The target is the ferredoxin subunit of the bifunctional 3-phenylpropionate/cinnamic acid dioxygenase from Pseudomonadota.

Target sequence: MTDETLGPGWERAAALDDVPEGEVAGVQVGGQPVALYKVEGELYATHDICSHEHAHLSEGYLDGCEIECPLHQARFDIRTGQAMCKPATGPVAVYPVRIVGQDIFINLTPAA

Starting minibinder sequence: GADLSPEELVRREYLGPFRYVRYVMERLAAEPERYRAFLDEMAAVHREVLREQPGLSEKKLRKLVARRAVRYAREVLGVQ

The two are predicted to dock like this:
Amino acid sequence: MTDETLGPGWERAAALDDVPEGEVAGVQVGGQPVALYKVEGELYATHDICSHEHAHLSEGYLDGCEIECPLHQARFDIRTGQAMCKPATGPVAVYPVRIVGQDIFINLTPAA
Amino acid sequence: GADLSPEELVRREYLGPFRYVRYVMERLAAEPERYRAFLDEMAAVHREVLREQPGLSEKKLRKLVARRAVRYAREVLGVQ
Repeated sequence: MTDETLGPGWERAAALDDVPEGEVAGVQVGGQPVALYKVEGELYATHDICSHEHAHLSEGYLDGCEIECPLHQARFDIRTGQAMCKPATGPVAVYPVRIVGQDIFINLTPAA
Repeated sequence: GADLSPEELVRREYLGPFRYVRYVMERLAAEPERYRAFLDEMAAVHREVLREQPGLSEKKLRKLVARRAVRYAREVLGVQ
């Protein structure tokens, strides 16, 4: 569901309580698979597919701000999307996050 | 229950929450010995973690088990 008060591209991703501290959750936002993370009270969002369509970062292992792909064990910085080490093939997309009330919103629209 | 075969355990507890486990099983499906080895390892790791860390939530338990089993699949069984 789009929240028109936040402007173009912002969509509700989840309730705040759906993402416990230190955990990652996979959601569908605007038809896109998205991983949501909460680390030290801060929310982050990335694309959920790490390499091929078979590996979801939300099913992987979160350690601090590093998410480990469950299939190939590549690691990514959830703040920037940058690959931390081999065998990562490249960065993952990151999305801006806002909290409105008890809801998490993300922006899927790239800047024009 | 407590007497699930390795395959029954993996299919019941791991295929739903972890799409990559399904992918690994599909990659091994034509190689019966390696397929069974993966299932046996996953079941063995599952029981080990339950015994050694009985206070883990189901979610954390399954993530640890799947992580170790998939590493085994890659490093020992040669799954890419």

All structures here are computed, and every effect on binding is an estimate from them that no experiment has checked.

In the first trial, p.Pro17His + p.Phe18Leu is predicted to strengthen binding. Both positions lie in a binder loop beside the target's Glu59. His17 only grazes that residue, as proline did, while Leu18 packs against it more closely than phenylalanine. Elsewhere, the binder's Lys59 gains a hydrogen bond to the backbone of target Val24, and its Arg67 adds contacts with target Glu68 and Gln73. Neither substitution can be credited alone, and the pair becomes the template, the design on which further changes are made.

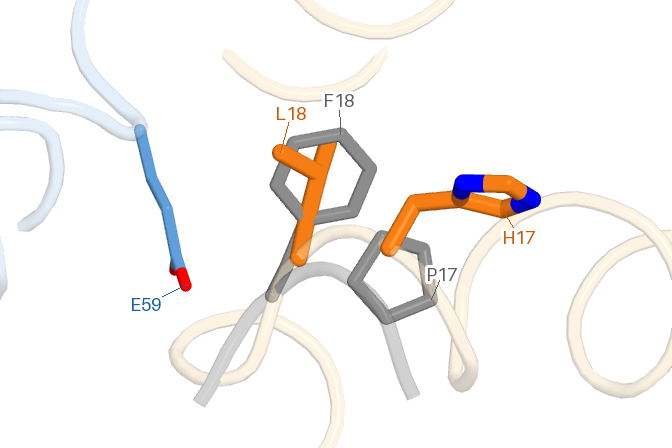
Positions 17 and 18 in p.Pro17His + p.Phe18Leu beside target Glu59, with old side chains gray, new ones orange and target residues blue. The close-ups each come from a single predicted structure, whose polar contacts are dashed; the text follows the consensus of the predictions, so the two can differ.

Trial 2, p.Arg67Tyr + p.Arg71Gln, is predicted to weaken binding greatly. From helix 4, Arg67 forms a salt bridge with the target's Glu68 and packs against its Tyr61. Tyrosine hydrogen-bonds to target Glu68 and Gln73 but gives up both of those interactions. Gln71 rests on Gln73 just as arginine did, so suspicion falls mainly on position 67. The template stays.

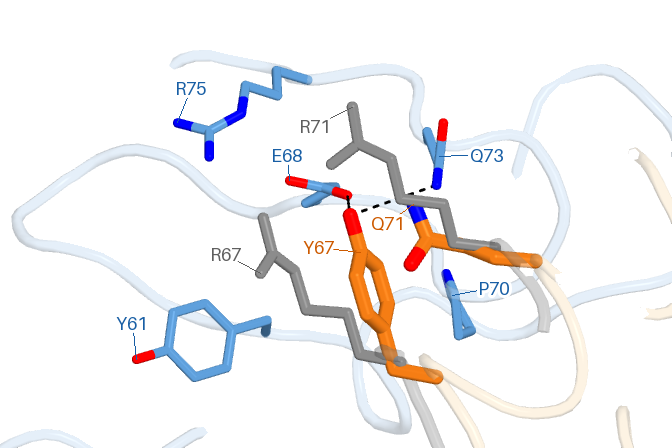
The substitutions p.Arg67Tyr + p.Arg71Gln with target Tyr61, Glu68, Pro70, Gln73 and Arg75.

Trial 3 tests p.Leu18Lys, and predicted binding weakens sharply. A positive charge near the target's Glu59 sounds attractive, but lysine makes no lasting contact where leucine packed. The binder's Lys59 and Lys63 also lose hydrogen bonds to the target backbone. Position 18 appears more useful for nonpolar packing than for charge pairing, and leucine is retained.

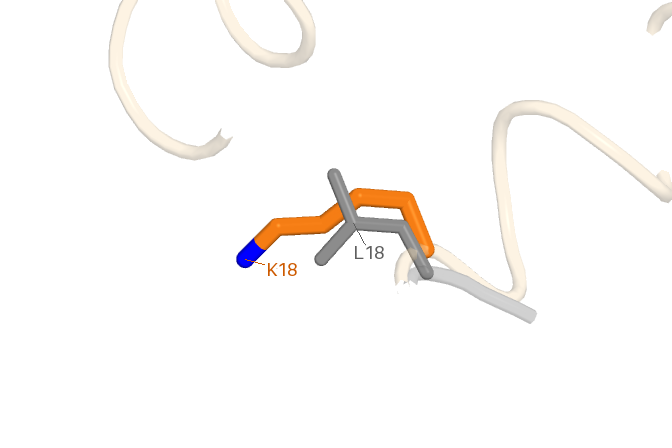
The p.Leu18Lys site, with the old binder overlaid on the new pose and no target residue near enough to draw.

With p.Tyr20Val in trial 4, the models predict stronger binding. Tyr20, in helix 2, spans the target's Glu59, Pro70 and Leu71, whereas valine touches only the nonpolar Pro70 and Leu71. A compact hydrophobic group may fit this patch more comfortably than a large ring. The binder's Arg19 loses a hydrogen bond to target His56, but its Arg67 is no longer close to the like-charged target Arg75. Val20 joins the template.

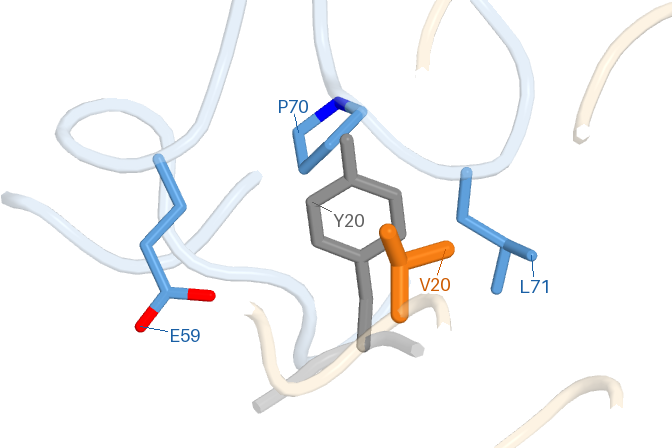
The substitution p.Tyr20Val with target Glu59, Pro70 and Leu71.

In trial 5, p.Arg19Ile + p.Val20Ala is expected to weaken binding considerably. Ile19 preserves the packing against target His56 and Glu59 and the backbone hydrogen bond to Glu59, but it cannot replace arginine's salt bridge to that glutamate. Ala20 still reaches target Pro70 and Leu71, with less surface to bury. Either loss could matter, and neither substitution is kept.

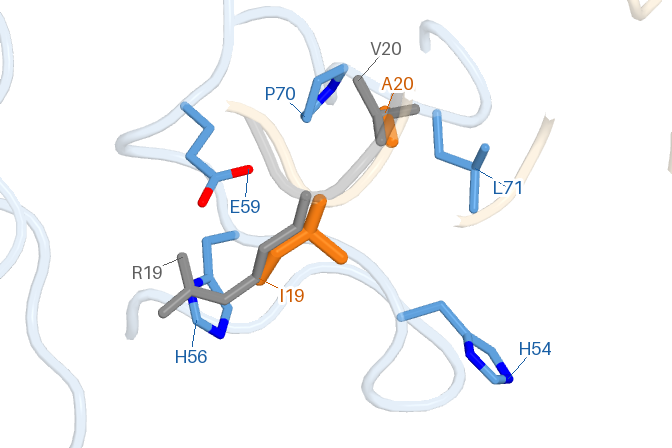
The substitutions p.Arg19Ile + p.Val20Ala with target His54, His56, Glu59, Pro70 and Leu71.

Trial 6, p.Leu64Met, leaves predicted binding essentially unchanged. Leucine in helix 4 leans on the target's Tyr61, and methionine merely brushes it. Since loosening this contact costs so little, it is probably peripheral. The template keeps leucine.

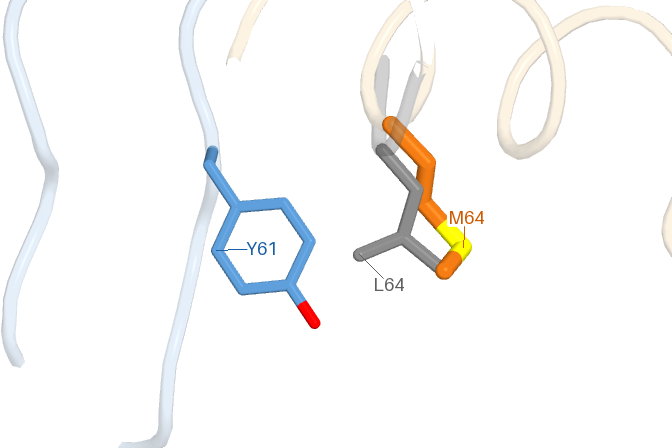
The substitution p.Leu64Met beside target Tyr61.

For trial 7, p.Lys59Arg + p.Arg74Asn, the prediction is weaker binding. In helix 4, Arg59 reproduces lysine's salt bridge to target Glu23 and its hydrogen bond to the Val24 backbone. Asn74 keeps a hydrogen bond to target Gln73 and adds one to the Leu71 backbone, but no longer packs against His72. The binder's Leu64 and Arg67 lose contacts too. Lost packing may outweigh the new bond, and the pair is dropped.

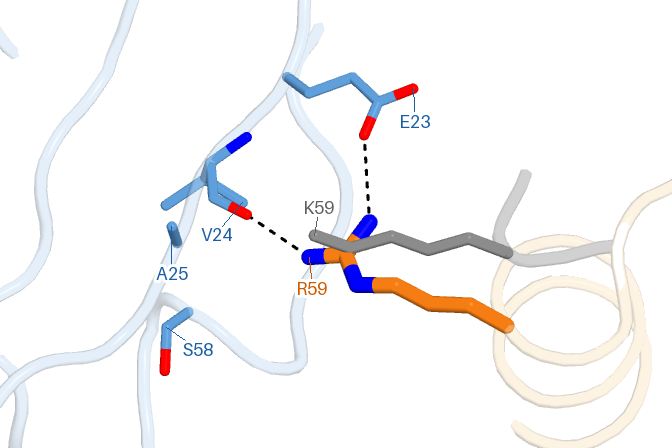
The substitution p.Lys59Arg with target Glu23, Val24, Ala25 and Ser58.

Trial 8 introduces p.Val20Leu, which is predicted to weaken binding markedly. Leucine touches the same target residues as valine, Pro70 and Leu71, but the binder's Tyr23, one helical turn away, loses its contact with Leu71. Together with the Tyr20 result, this suggests that the site has little room for anything larger than valine, which stays.

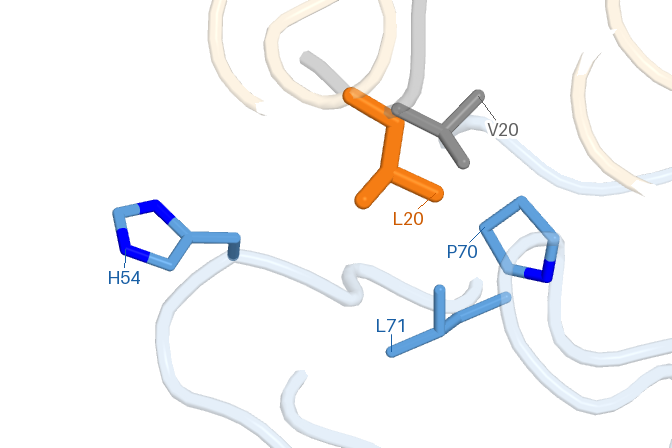
The substitution p.Val20Leu with target His54, Pro70 and Leu71.

Trial 9 combines p.Tyr23Phe + p.Leu64Phe and is predicted to weaken binding. Phe23 in helix 2 sits against the target's Leu71 as tyrosine did, while Phe64 hardly reaches target Tyr61, and the binder's Arg67 stops packing against target Glu68. Methionine loosened the Tyr61 contact without a penalty, so that loss is an unconvincing explanation. The missing hydroxyl or the added bulk might be responsible, and the template is unchanged.

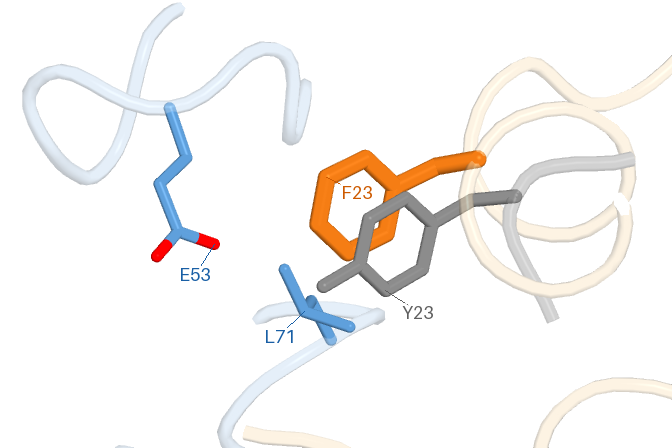
The substitution p.Tyr23Phe with target Glu53 and Leu71.

In trial 10, p.Arg67Tyr alone is predicted to weaken binding severely. Tyrosine packs against the target's Tyr61 and Glu68 and hydrogen-bonds to Glu68, but the salt bridge and the backbone hydrogen bond to Gln73 disappear. Bonds from the binder's Lys59 and Lys63 also shift, hinting that the rigid ring disturbs how helix 4 sits. This substitution could account for trial 2 by itself, and it is discarded.

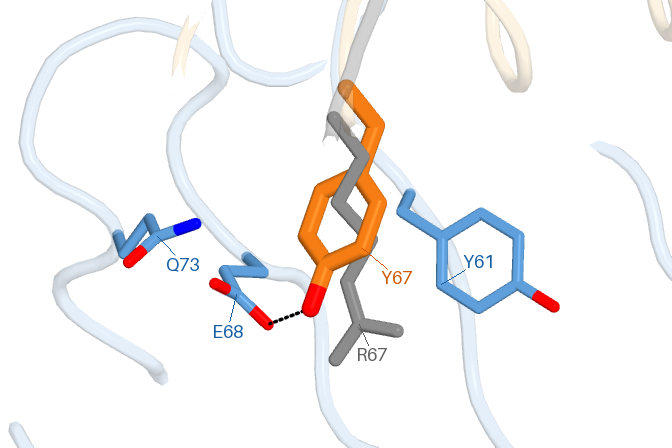
The substitution p.Arg67Tyr with target Tyr61, Glu68 and Gln73.

Trial 11, p.Arg67Phe + p.Arg71Phe, brings a large predicted weakening of binding. Phe67 lies against target Tyr61 and Glu68 but offers the carboxylate no polar partner, and the backbone bond to Gln73 is lost. Phe71 takes over arginine's packing on Gln73. Although the pair cannot be separated, the result fits a poor tolerance for aromatic rings at position 67. Neither is carried forward.

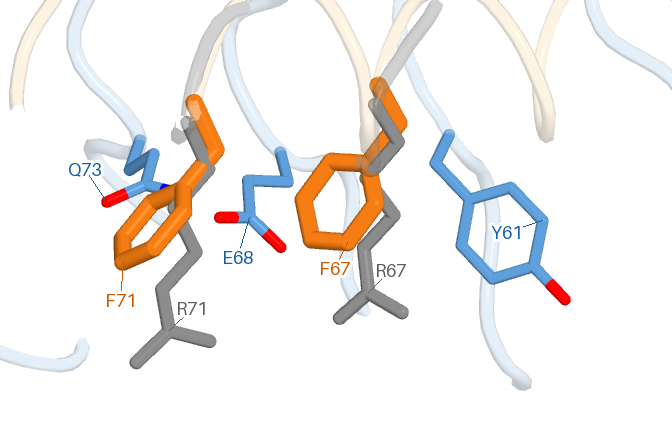
The substitutions p.Arg67Phe + p.Arg71Phe with target Tyr61, Glu68 and Gln73.

With p.Ala66Gln + p.Arg74Val in trial 12, predicted binding holds about steady. Alanine in helix 4 had no stable partner, whereas Gln66 hydrogen-bonds to the target's Tyr61 and to the backbone of its Glu59. Val74 maintains packing against target His72 but gives up the hydrogen bond to Gln73, and the binder's Leu64 and Arg67 shed contacts. Gains and losses may cancel, and the template remains as it is.

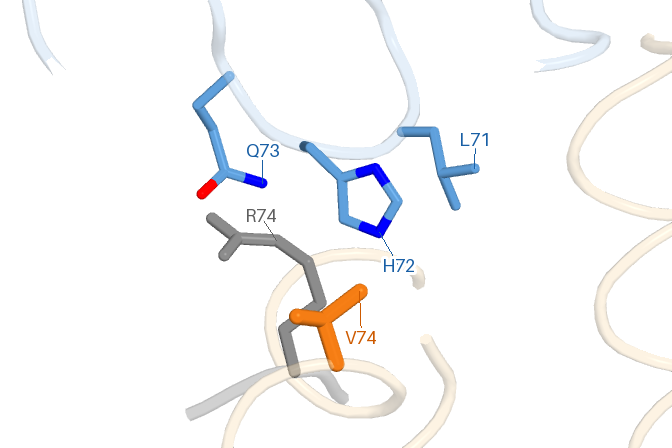
The substitution p.Arg74Val with target Leu71, His72 and Gln73.

Trial 13, p.Leu18Arg + p.Lys63Glu, is predicted to make binding much weaker. Arg18 trades packing against target Glu59 for a hydrogen bond to its backbone. In helix 4, Lys63 had bonded to the backbone of target Ser58 and Gly60, and Glu63 only packs against Tyr61. Glutamate cannot donate hydrogen bonds to backbone carbonyls, and it brings negative charge to an acidic surface. A positive residue at 18 has already fared badly, so both substitutions may contribute, and both are dropped.

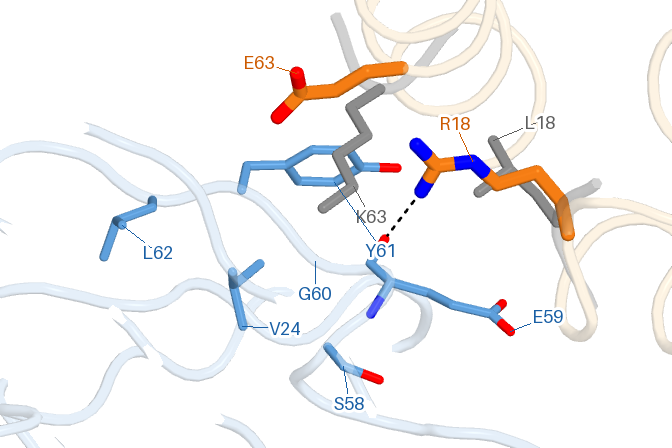
The substitutions p.Leu18Arg + p.Lys63Glu with target Val24, Ser58, Glu59, Gly60, Tyr61 and Leu62.

Trial 14 pairs p.Arg19Tyr + p.Arg71Tyr, and the models point to weaker binding. Tyr19 retains the contact with target His56 and the backbone hydrogen bond to Glu59, but loses the salt bridge and packing with that glutamate. Tyr71 makes only glancing contact with target Gln73. As in trial 5, the lost charge pair is a plausible cause, though it is not tested alone. Both arginines stay.

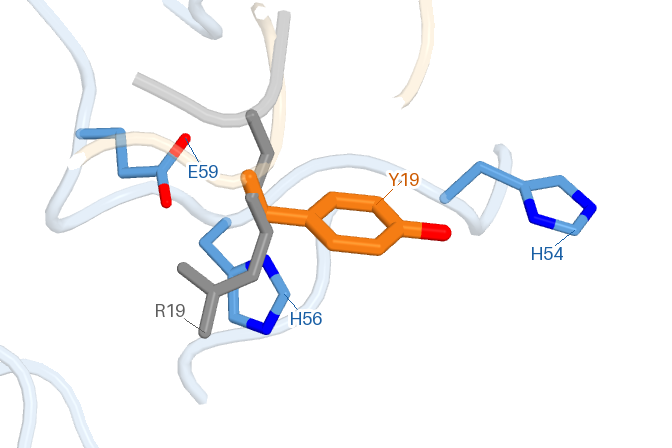
The substitution p.Arg19Tyr with target His54, His56 and Glu59.

In trial 15, p.Tyr23Pro is predicted to weaken binding substantially. Tyrosine's packing against the target's Leu71 vanishes, and proline finds no replacement. Lacking a backbone amide hydrogen, proline may also distort helix 2. A new salt bridge between binder Arg27 and target Glu53 does not make up for this, and Tyr23 is retained.

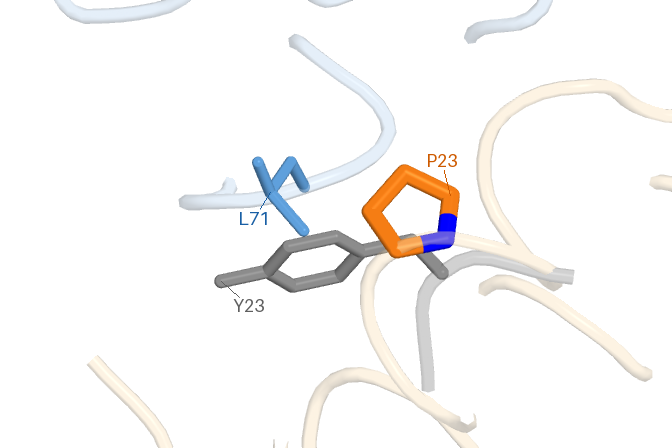
The substitution p.Tyr23Pro beside target Leu71.

Weaker binding is predicted for p.Arg74Asp in trial 16. Arginine packs against the target's His72 and hydrogen-bonds to Gln73, while the short aspartate only skims Gln73. The binder's Leu64 and Arg67 also lose contacts. Both the Asp74 and Asn74 designs give up His72, whereas the Val74 design keeps it, suggesting that this packing counts for more than positive charge. The template keeps arginine.

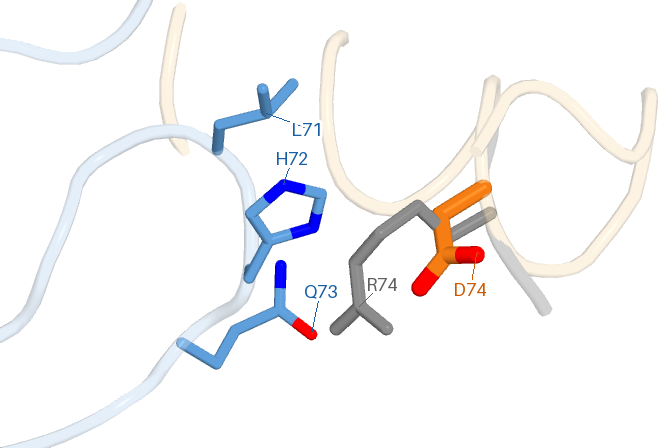
The substitution p.Arg74Asp with target Leu71, His72 and Gln73.

Trial 17, p.Leu18Phe + p.Arg67Ser, is predicted to strengthen binding. The restored Phe18 packs against target Glu59, as leucine did. Ser67 replaces the salt bridge to target Glu68 with a hydrogen bond and, unlike the aromatic replacements, preserves the backbone bond to Gln73. The binder's Lys59 and Lys63 each lose a hydrogen bond, but its Lys60 now packs against target Tyr61 and bonds to the backbone of Gly22 and Leu62. A small residue at 67 may let helix 4 settle differently, although its effect is not separated from that of Phe18. The pair becomes the template.

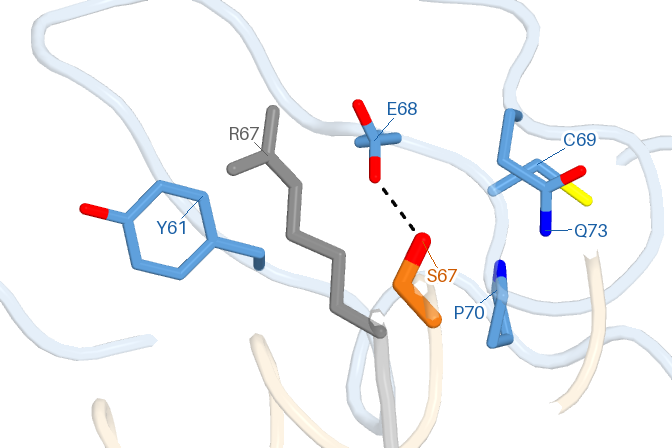
The substitution p.Arg67Ser with target Tyr61, Glu68, Cys69, Pro70 and Gln73.

This is the best design overall. It differs from the start by p.Pro17His + p.Tyr20Val + p.Arg67Ser, has a confidently modeled interface and is predicted to bind much more strongly.

Final sequence: GADLSPEELVRREYLGHFRVVRYVMERLAAEPERYRAFLDEMAAVHREVLREQPGLSEKKLRKLVASRAVRYAREVLGVQ

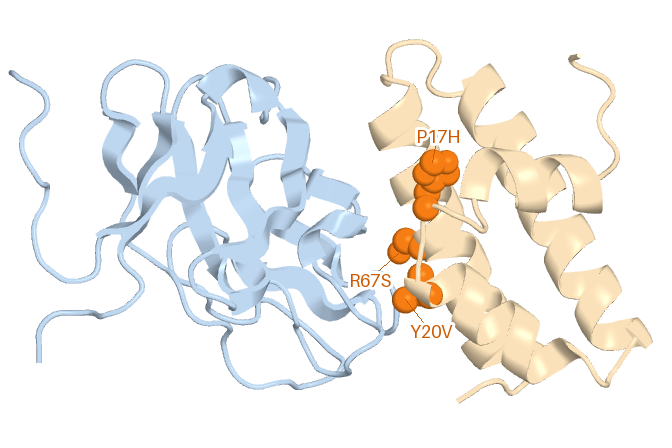
The final complex, with the target pale blue, the binder pale orange and side chains that differ from the start as orange spheres.

For this target, the predictions favor a binder that surrounds Glu59 with nonpolar packing from position 18, by leucine or phenylalanine, and a salt bridge from Arg19. The target's Pro70 and Leu71 suit a compact valine at position 20, with Tyr23 alongside and Val70 contributing from helix 4.

Along that helix, the favored design uses Lys60 and Lys63 to donate hydrogen bonds to the target backbone. Position 67 does best in these models as a small polar residue facing target Glu68, so a salt bridge there appears dispensable. Position 74 seems to need a side chain that packs against target His72, while position 64 accepts leucine or methionine.

The predictions argue against lysine at 18, leucine or tyrosine at 20, proline at 23, aromatic rings at 67 and aspartate at 74. Less certainly, because they appear only in pairs, replacing Arg19 and placing an acid at 63 are also best avoided.